User: Which surface of the target, a bacterial Hpt domain-containing protein, does this nanobody cover?

Target: MTGDGLSSPVDLSYLQEYTDGDTEMIASLLDVFRETVSESLEVLKSAIQDPSMASWKSAAHKLKGAAGYVGATHMKALCDTAQNMDEGTLEEKQARFNEILYSYERVTLFLKERKL

Starting nanobody: QVQLVETGGGLVQAGGSLRLSCAASGRLTDEIIVAWFRQAPGTEREFVALIKNEGLILYADSVKGRFVISRDNDKNMAYLQMNSLKSEDTAIYYCGARRYDPRNIGGKPERYAYWGQGTQVTVSS

Advisor: It covers a mostly helical patch: the aromatic Y14, Y18 and Y69, the hydrophobic M25 and L29, and an acidic edge of E17, D20 and E24. Numbering is sequential along each chain, without an antibody scheme. Every structure and binding effect here is computed by a prediction model, not measured. Each mutant is compared with the baseline, the best design so far.

User: What does L56I+P102F do? The binder's L56, in CDR2, rests against the target's Y69, and P102, in CDR3, makes a backbone hydrogen bond to Y14.

Advisor: The mutant is far inferior by the score, and no reliable pose emerges. Isoleucine branches nearer the backbone and phenylalanine adds bulk, so either could disturb the fit.

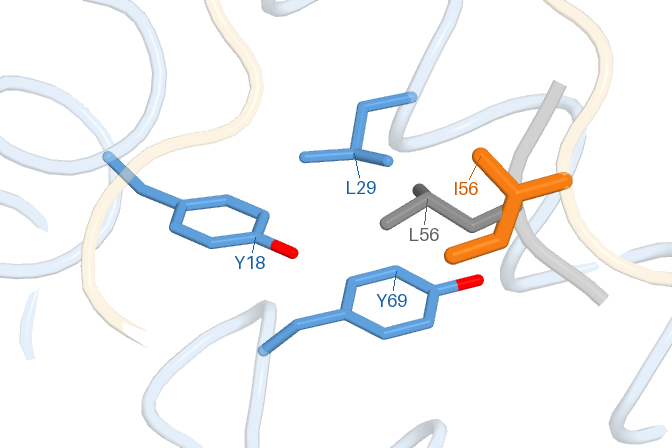
L56I beside target Y18, L29 and Y69, with the old side chain gray, the new one orange and target residues blue. Each close-up shows one of several predicted models, with close polar atoms joined by dashes; the text counts only contacts that most of the models share.

User: And P102L+G106N? Besides the proline, this changes G106 in CDR3, which bonds backbone to backbone with the target's Y18.

Advisor: It is predicted to diminish binding greatly, leaving the placement uncertain. Glycine may permit a turn that asparagine strains, but the leucine could also be responsible.

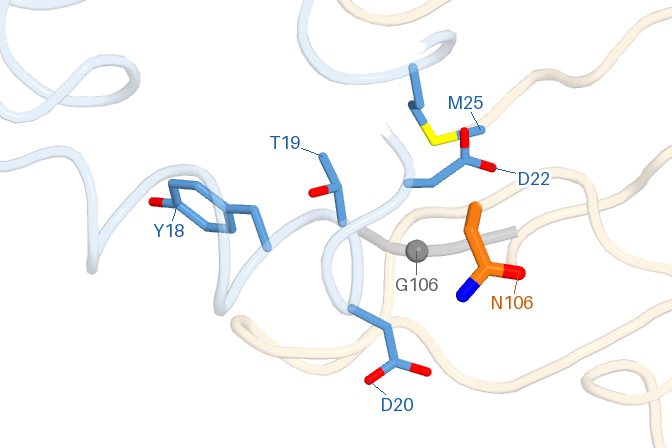
G106N near target Y18, T19, D20, D22 and M25.

User: How about R103W+I105Y, both in CDR3? R103 only grazes the target's E17 and Y18, while I105 lies against Y18 and bonds to its backbone.

Advisor: By the score it is much inferior, with no dependable pose. Two large rings may crowd the loop, and a positive charge near the acidic edge disappears.

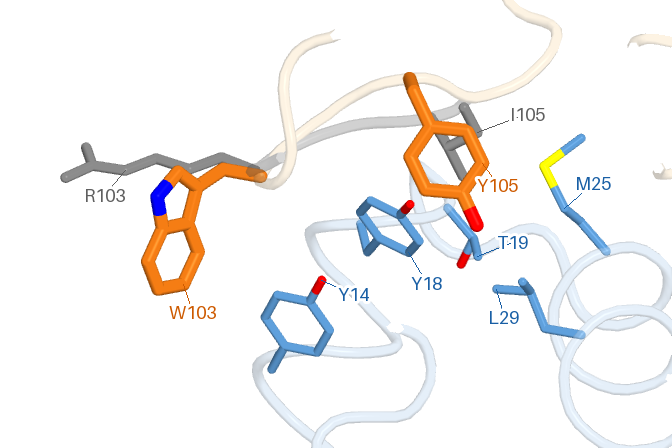
I105Y and R103W, laid onto the earlier pose, with target Y14, Y18, T19, M25 and L29.

User: What about L56I+P102D+G106A, at the residues touching the target's Y69, Y14 and Y18, respectively?

Advisor: Predicted binding diminishes sharply, and the model cannot settle the complex. Both mutants with L56I have fared badly, as have both that replace G106, but no edit is isolated.

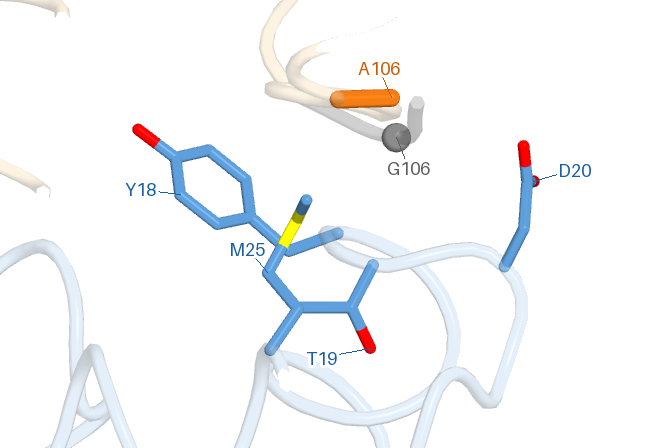
G106A near target Y18, T19, D20 and M25.

User: Suppose we take N104W+I105M. N104 hydrogen-bonds to the target's D20 and the backbone of E17, and I105 sits on Y18.

Advisor: This is far inferior by the score and has no trustworthy pose. Tryptophan probably cannot reproduce asparagine's compact polar contacts, and flexible methionine may add a cost.

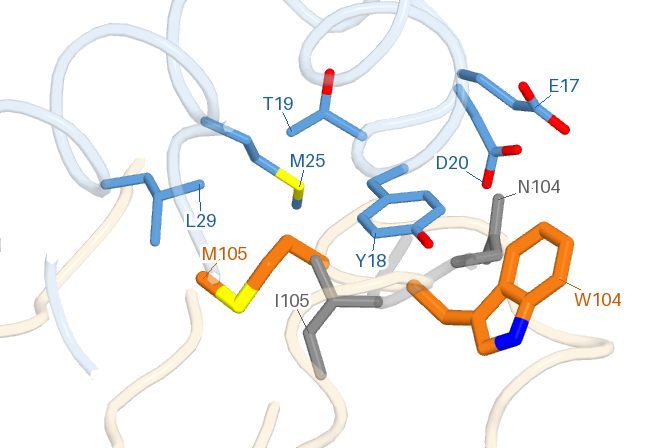
I105M and N104W with target E17, Y18, T19, D20, M25 and L29.

User: And K52L+N104H? K52, in CDR2, brushes the target's Y69, and N104 has those bonds to E17 and D20.

Advisor: The pair is predicted to diminish binding severely, and the arrangement is unclear. Histidine can still hydrogen-bond, whereas leucine removes a charged amine, but this mutant cannot separate their effects.

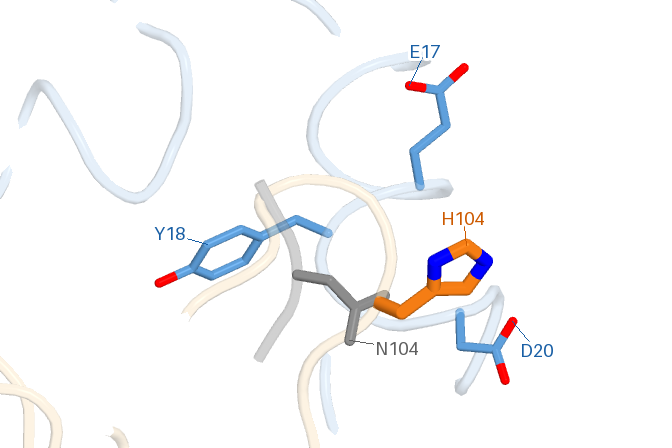
N104H beside target E17, Y18 and D20.

User: What happens with Y59F+Y100F? The binder's Y59, in CDR2, hardly reaches the target's S28, and Y100, in CDR3, hydrogen-bonds to Y18.

Advisor: It comes out much inferior by the score, without a credible pose. Each edit removes a hydroxyl, and I suspect the one at position 100 because it has a bonding partner on the target.

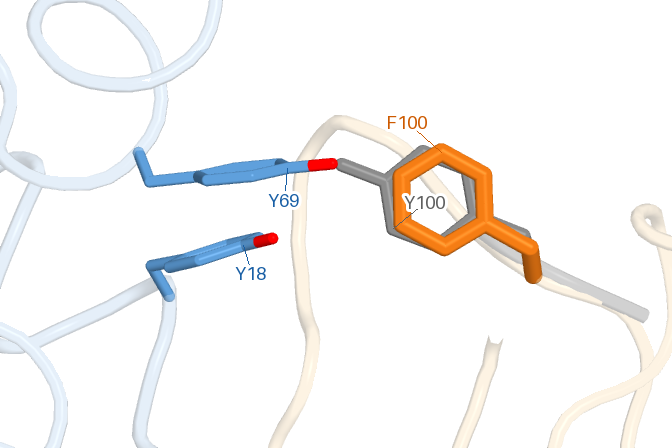
Y100F with target Y18 and Y69.

User: How does K52R+N104I fare, replacing the light touch on the target's Y69 and the side chain bonded to E17 and D20?

Advisor: The model predicts greatly diminished binding and gives no firm placement. Isoleucine's side chain cannot hydrogen-bond to the acidic edge, although arginine's larger head could also matter.

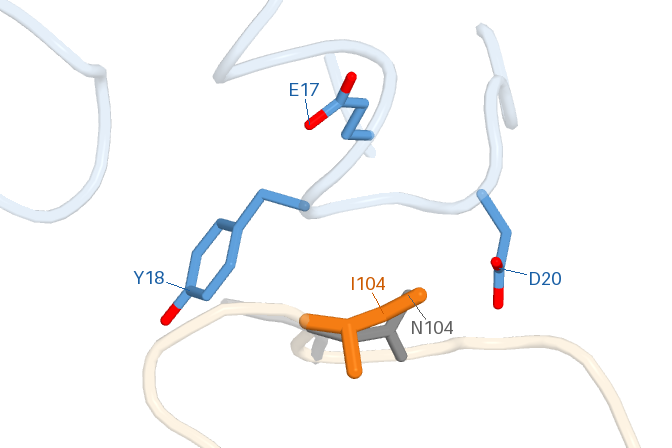
N104I near target E17, Y18 and D20.

User: What about P102E+N104H? The proline's backbone bonds to the target's Y14, and the asparagine to E17 and D20.

Advisor: This mutant is superior by the score, so both edits enter the baseline. E102 keeps the Y14 bond, and the binder's I105 gains contact with T19. Yet H104 only skims E17, Y18 and D20, and G106 loses its bond to Y18, so the contacts do not explain the gain. Evidently histidine can be accommodated at 104, which casts suspicion on K52L in the earlier pair.

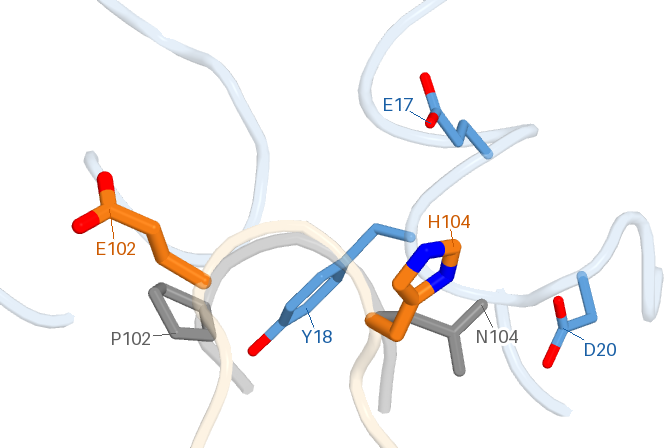
N104H and P102E with target E17, Y18 and D20.

User: From there, what does Y100H+I105L do? Y100 bonds to the target's Y18 and leans on Y18 and Y69. I105 touches Y18 and T19 and keeps its backbone bond.

Advisor: It is predicted to boost binding and becomes the baseline. H100 retains the Y18 hydrogen bond and the Y69 contact. L105 holds Y18 as before but meets M25 in place of T19, and the binder's R103 gains a salt bridge to E17. Leucine may suit the hydrophobic M25, while histidine preserves a bond that phenylalanine cannot make, though neither edit earns the credit alone.

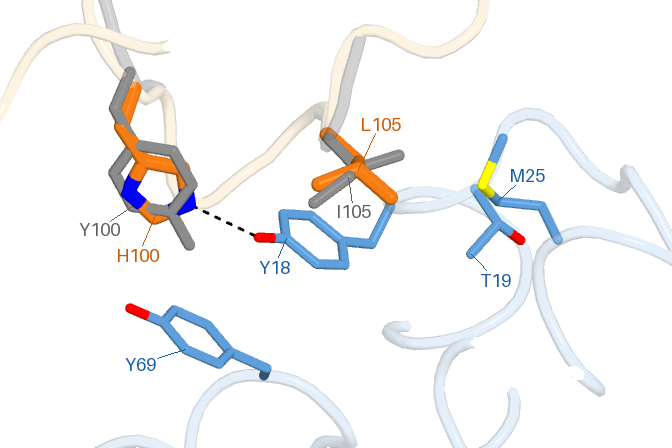
I105L and Y100H with target Y18, T19, M25 and Y69.

User: And L56F+D101G? L56 lies against the target's Y69, and D101, in CDR3, has only faint contact with Y18.

Advisor: The result is far inferior by the score, with the pose unresolved. Phenylalanine may be too large beside Y69, or glycine may loosen CDR3.

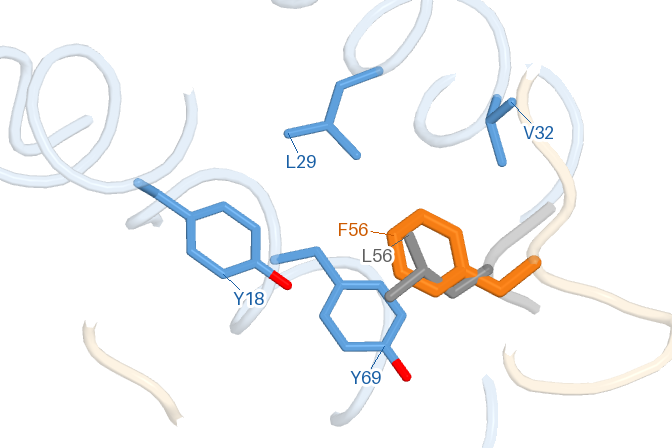
L56F among target Y18, L29, V32 and Y69.

User: What if H100Y+E102P restores two starting residues? H100 bonds to the target's Y18 and touches Y69, and E102 bonds to Y14 through its backbone.

Advisor: That is predicted to diminish binding, so H100 and E102 stay. Both hydrogen bonds survive, but Y100 packs against Y18 instead of Y69, and the salt bridge from R103 to E17 disappears. The histidine and glutamate pair may position the loop more favorably.

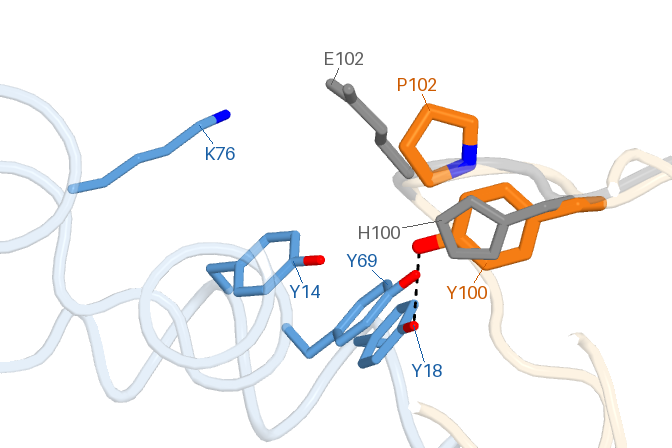
H100Y and E102P with target Y14, Y18, Y69 and K76.

User: How about G55V+H104N+K108R? G55, in CDR2, just grazes the target's V32, T36 and Y69. In this baseline, H104 touches E17 and bonds to its backbone and to D20, while K108, in CDR3, rests on D20.

Advisor: By the score it is superior, and all three edits are carried forward. V55 nestles against T36, K62 and Y69, N104 bonds to D20, and R108 adds a hydrogen bond to D20's backbone. The binder's N53 also bonds to Y69 and its E54 meets K62, though L58 leaves M25. Valine plausibly fills space that glycine leaves empty, and arginine offers more hydrogen-bond donors, but their shares are unknown.

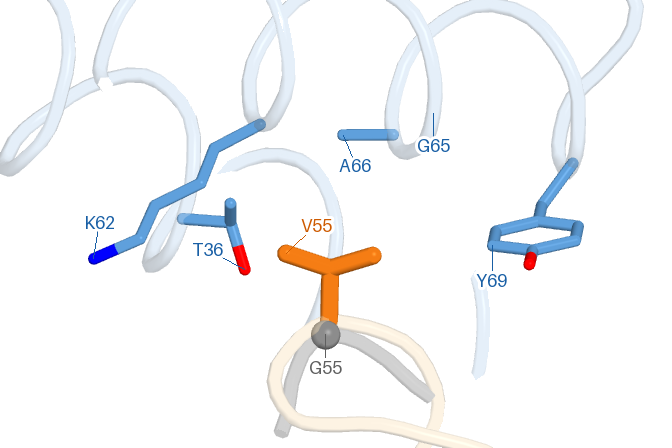
G55V with target T36, K62, G65, A66 and Y69.

User: And L56F+R111K? L56 still contacts the target's Y69, and R111, in CDR3, forms a salt bridge with D20.

Advisor: Binding is predicted to diminish steeply, with no convincing pose. Lysine keeps the charge but may miss arginine's geometry. Every mutant that replaces L56 has done badly, suggesting a close fit there, though each carries other edits.

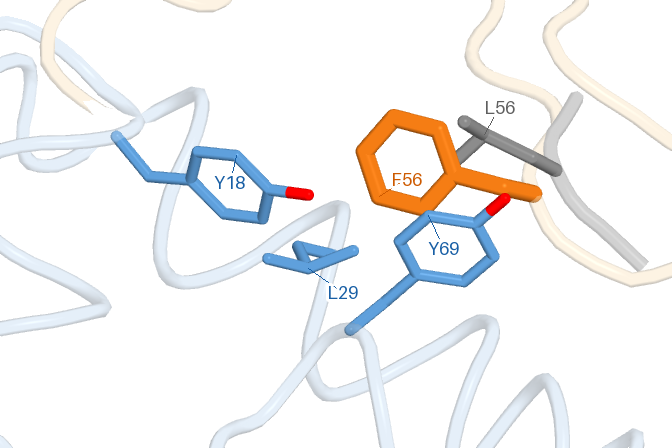
L56F beside target Y18, L29 and Y69.

User: What does D101S+R103K do? D101 scarcely touches the target's Y18, and R103 now simply lies against E17.

Advisor: Predicted binding is essentially unchanged, so the baseline stays. S101 and K103 make only marginal contacts. The binder's V55 gains contact with G65 and L58 regains M25, while E102 loses its Y14 bond. These shifts may offset one another.

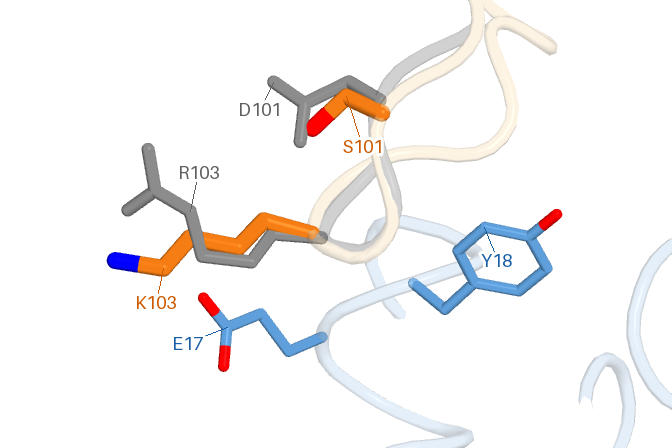
R103K and D101S with target E17 and Y18.

User: Which design comes out best overall?

Advisor: The one carrying G55V+Y100H+P102E+I105L+K108R, with position 104 back to asparagine. It is far superior to the start by the score, and its interface is modelled with confidence.

Final nanobody: QVQLVETGGGLVQAGGSLRLSCAASGRLTDEIIVAWFRQAPGTEREFVALIKNEVLILYADSVKGRFVISRDNDKNMAYLQMNSLKSEDTAIYYCGARRHDERNLGGRPERYAYWGQGTQVTVSS

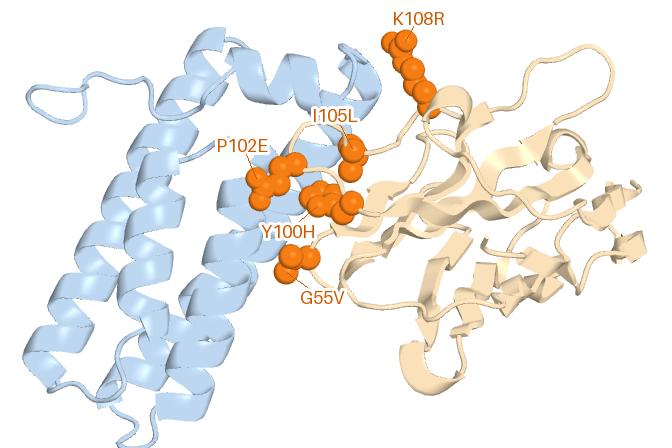
The final complex, with the target pale blue, the binder pale orange and side chains that differ from the start as orange spheres.

User: So what does this target want from a binder?

Advisor: Around the target's Y18, the predictions favor a hydrogen-bonding ring at binder position 100 and an aliphatic residue at 105, with histidine and leucine in the best design. Glutamate at 102 accompanies them, although its bond to Y14 comes from the backbone. The target's D20 suits polar and positive partners: N104, R108 and R111.

Around the target's Y69, they favor medium-sized hydrophobic side chains, V55 and L56, with hydrogen bonds from K52 and N53 and a salt bridge from E54 to the target's K62. The binder's F47 and L58 cover M25 and L29, while positions 101 and 103 appear to tolerate modest changes.

They disfavor replacing K52, L56 or G106, losing the hydrogen bond at 100, putting hydrophobic residues at 102 or 104, and crowding 103 to 105 with large aromatics. Since every mutant combines edits, these preferences for individual positions remain inferences.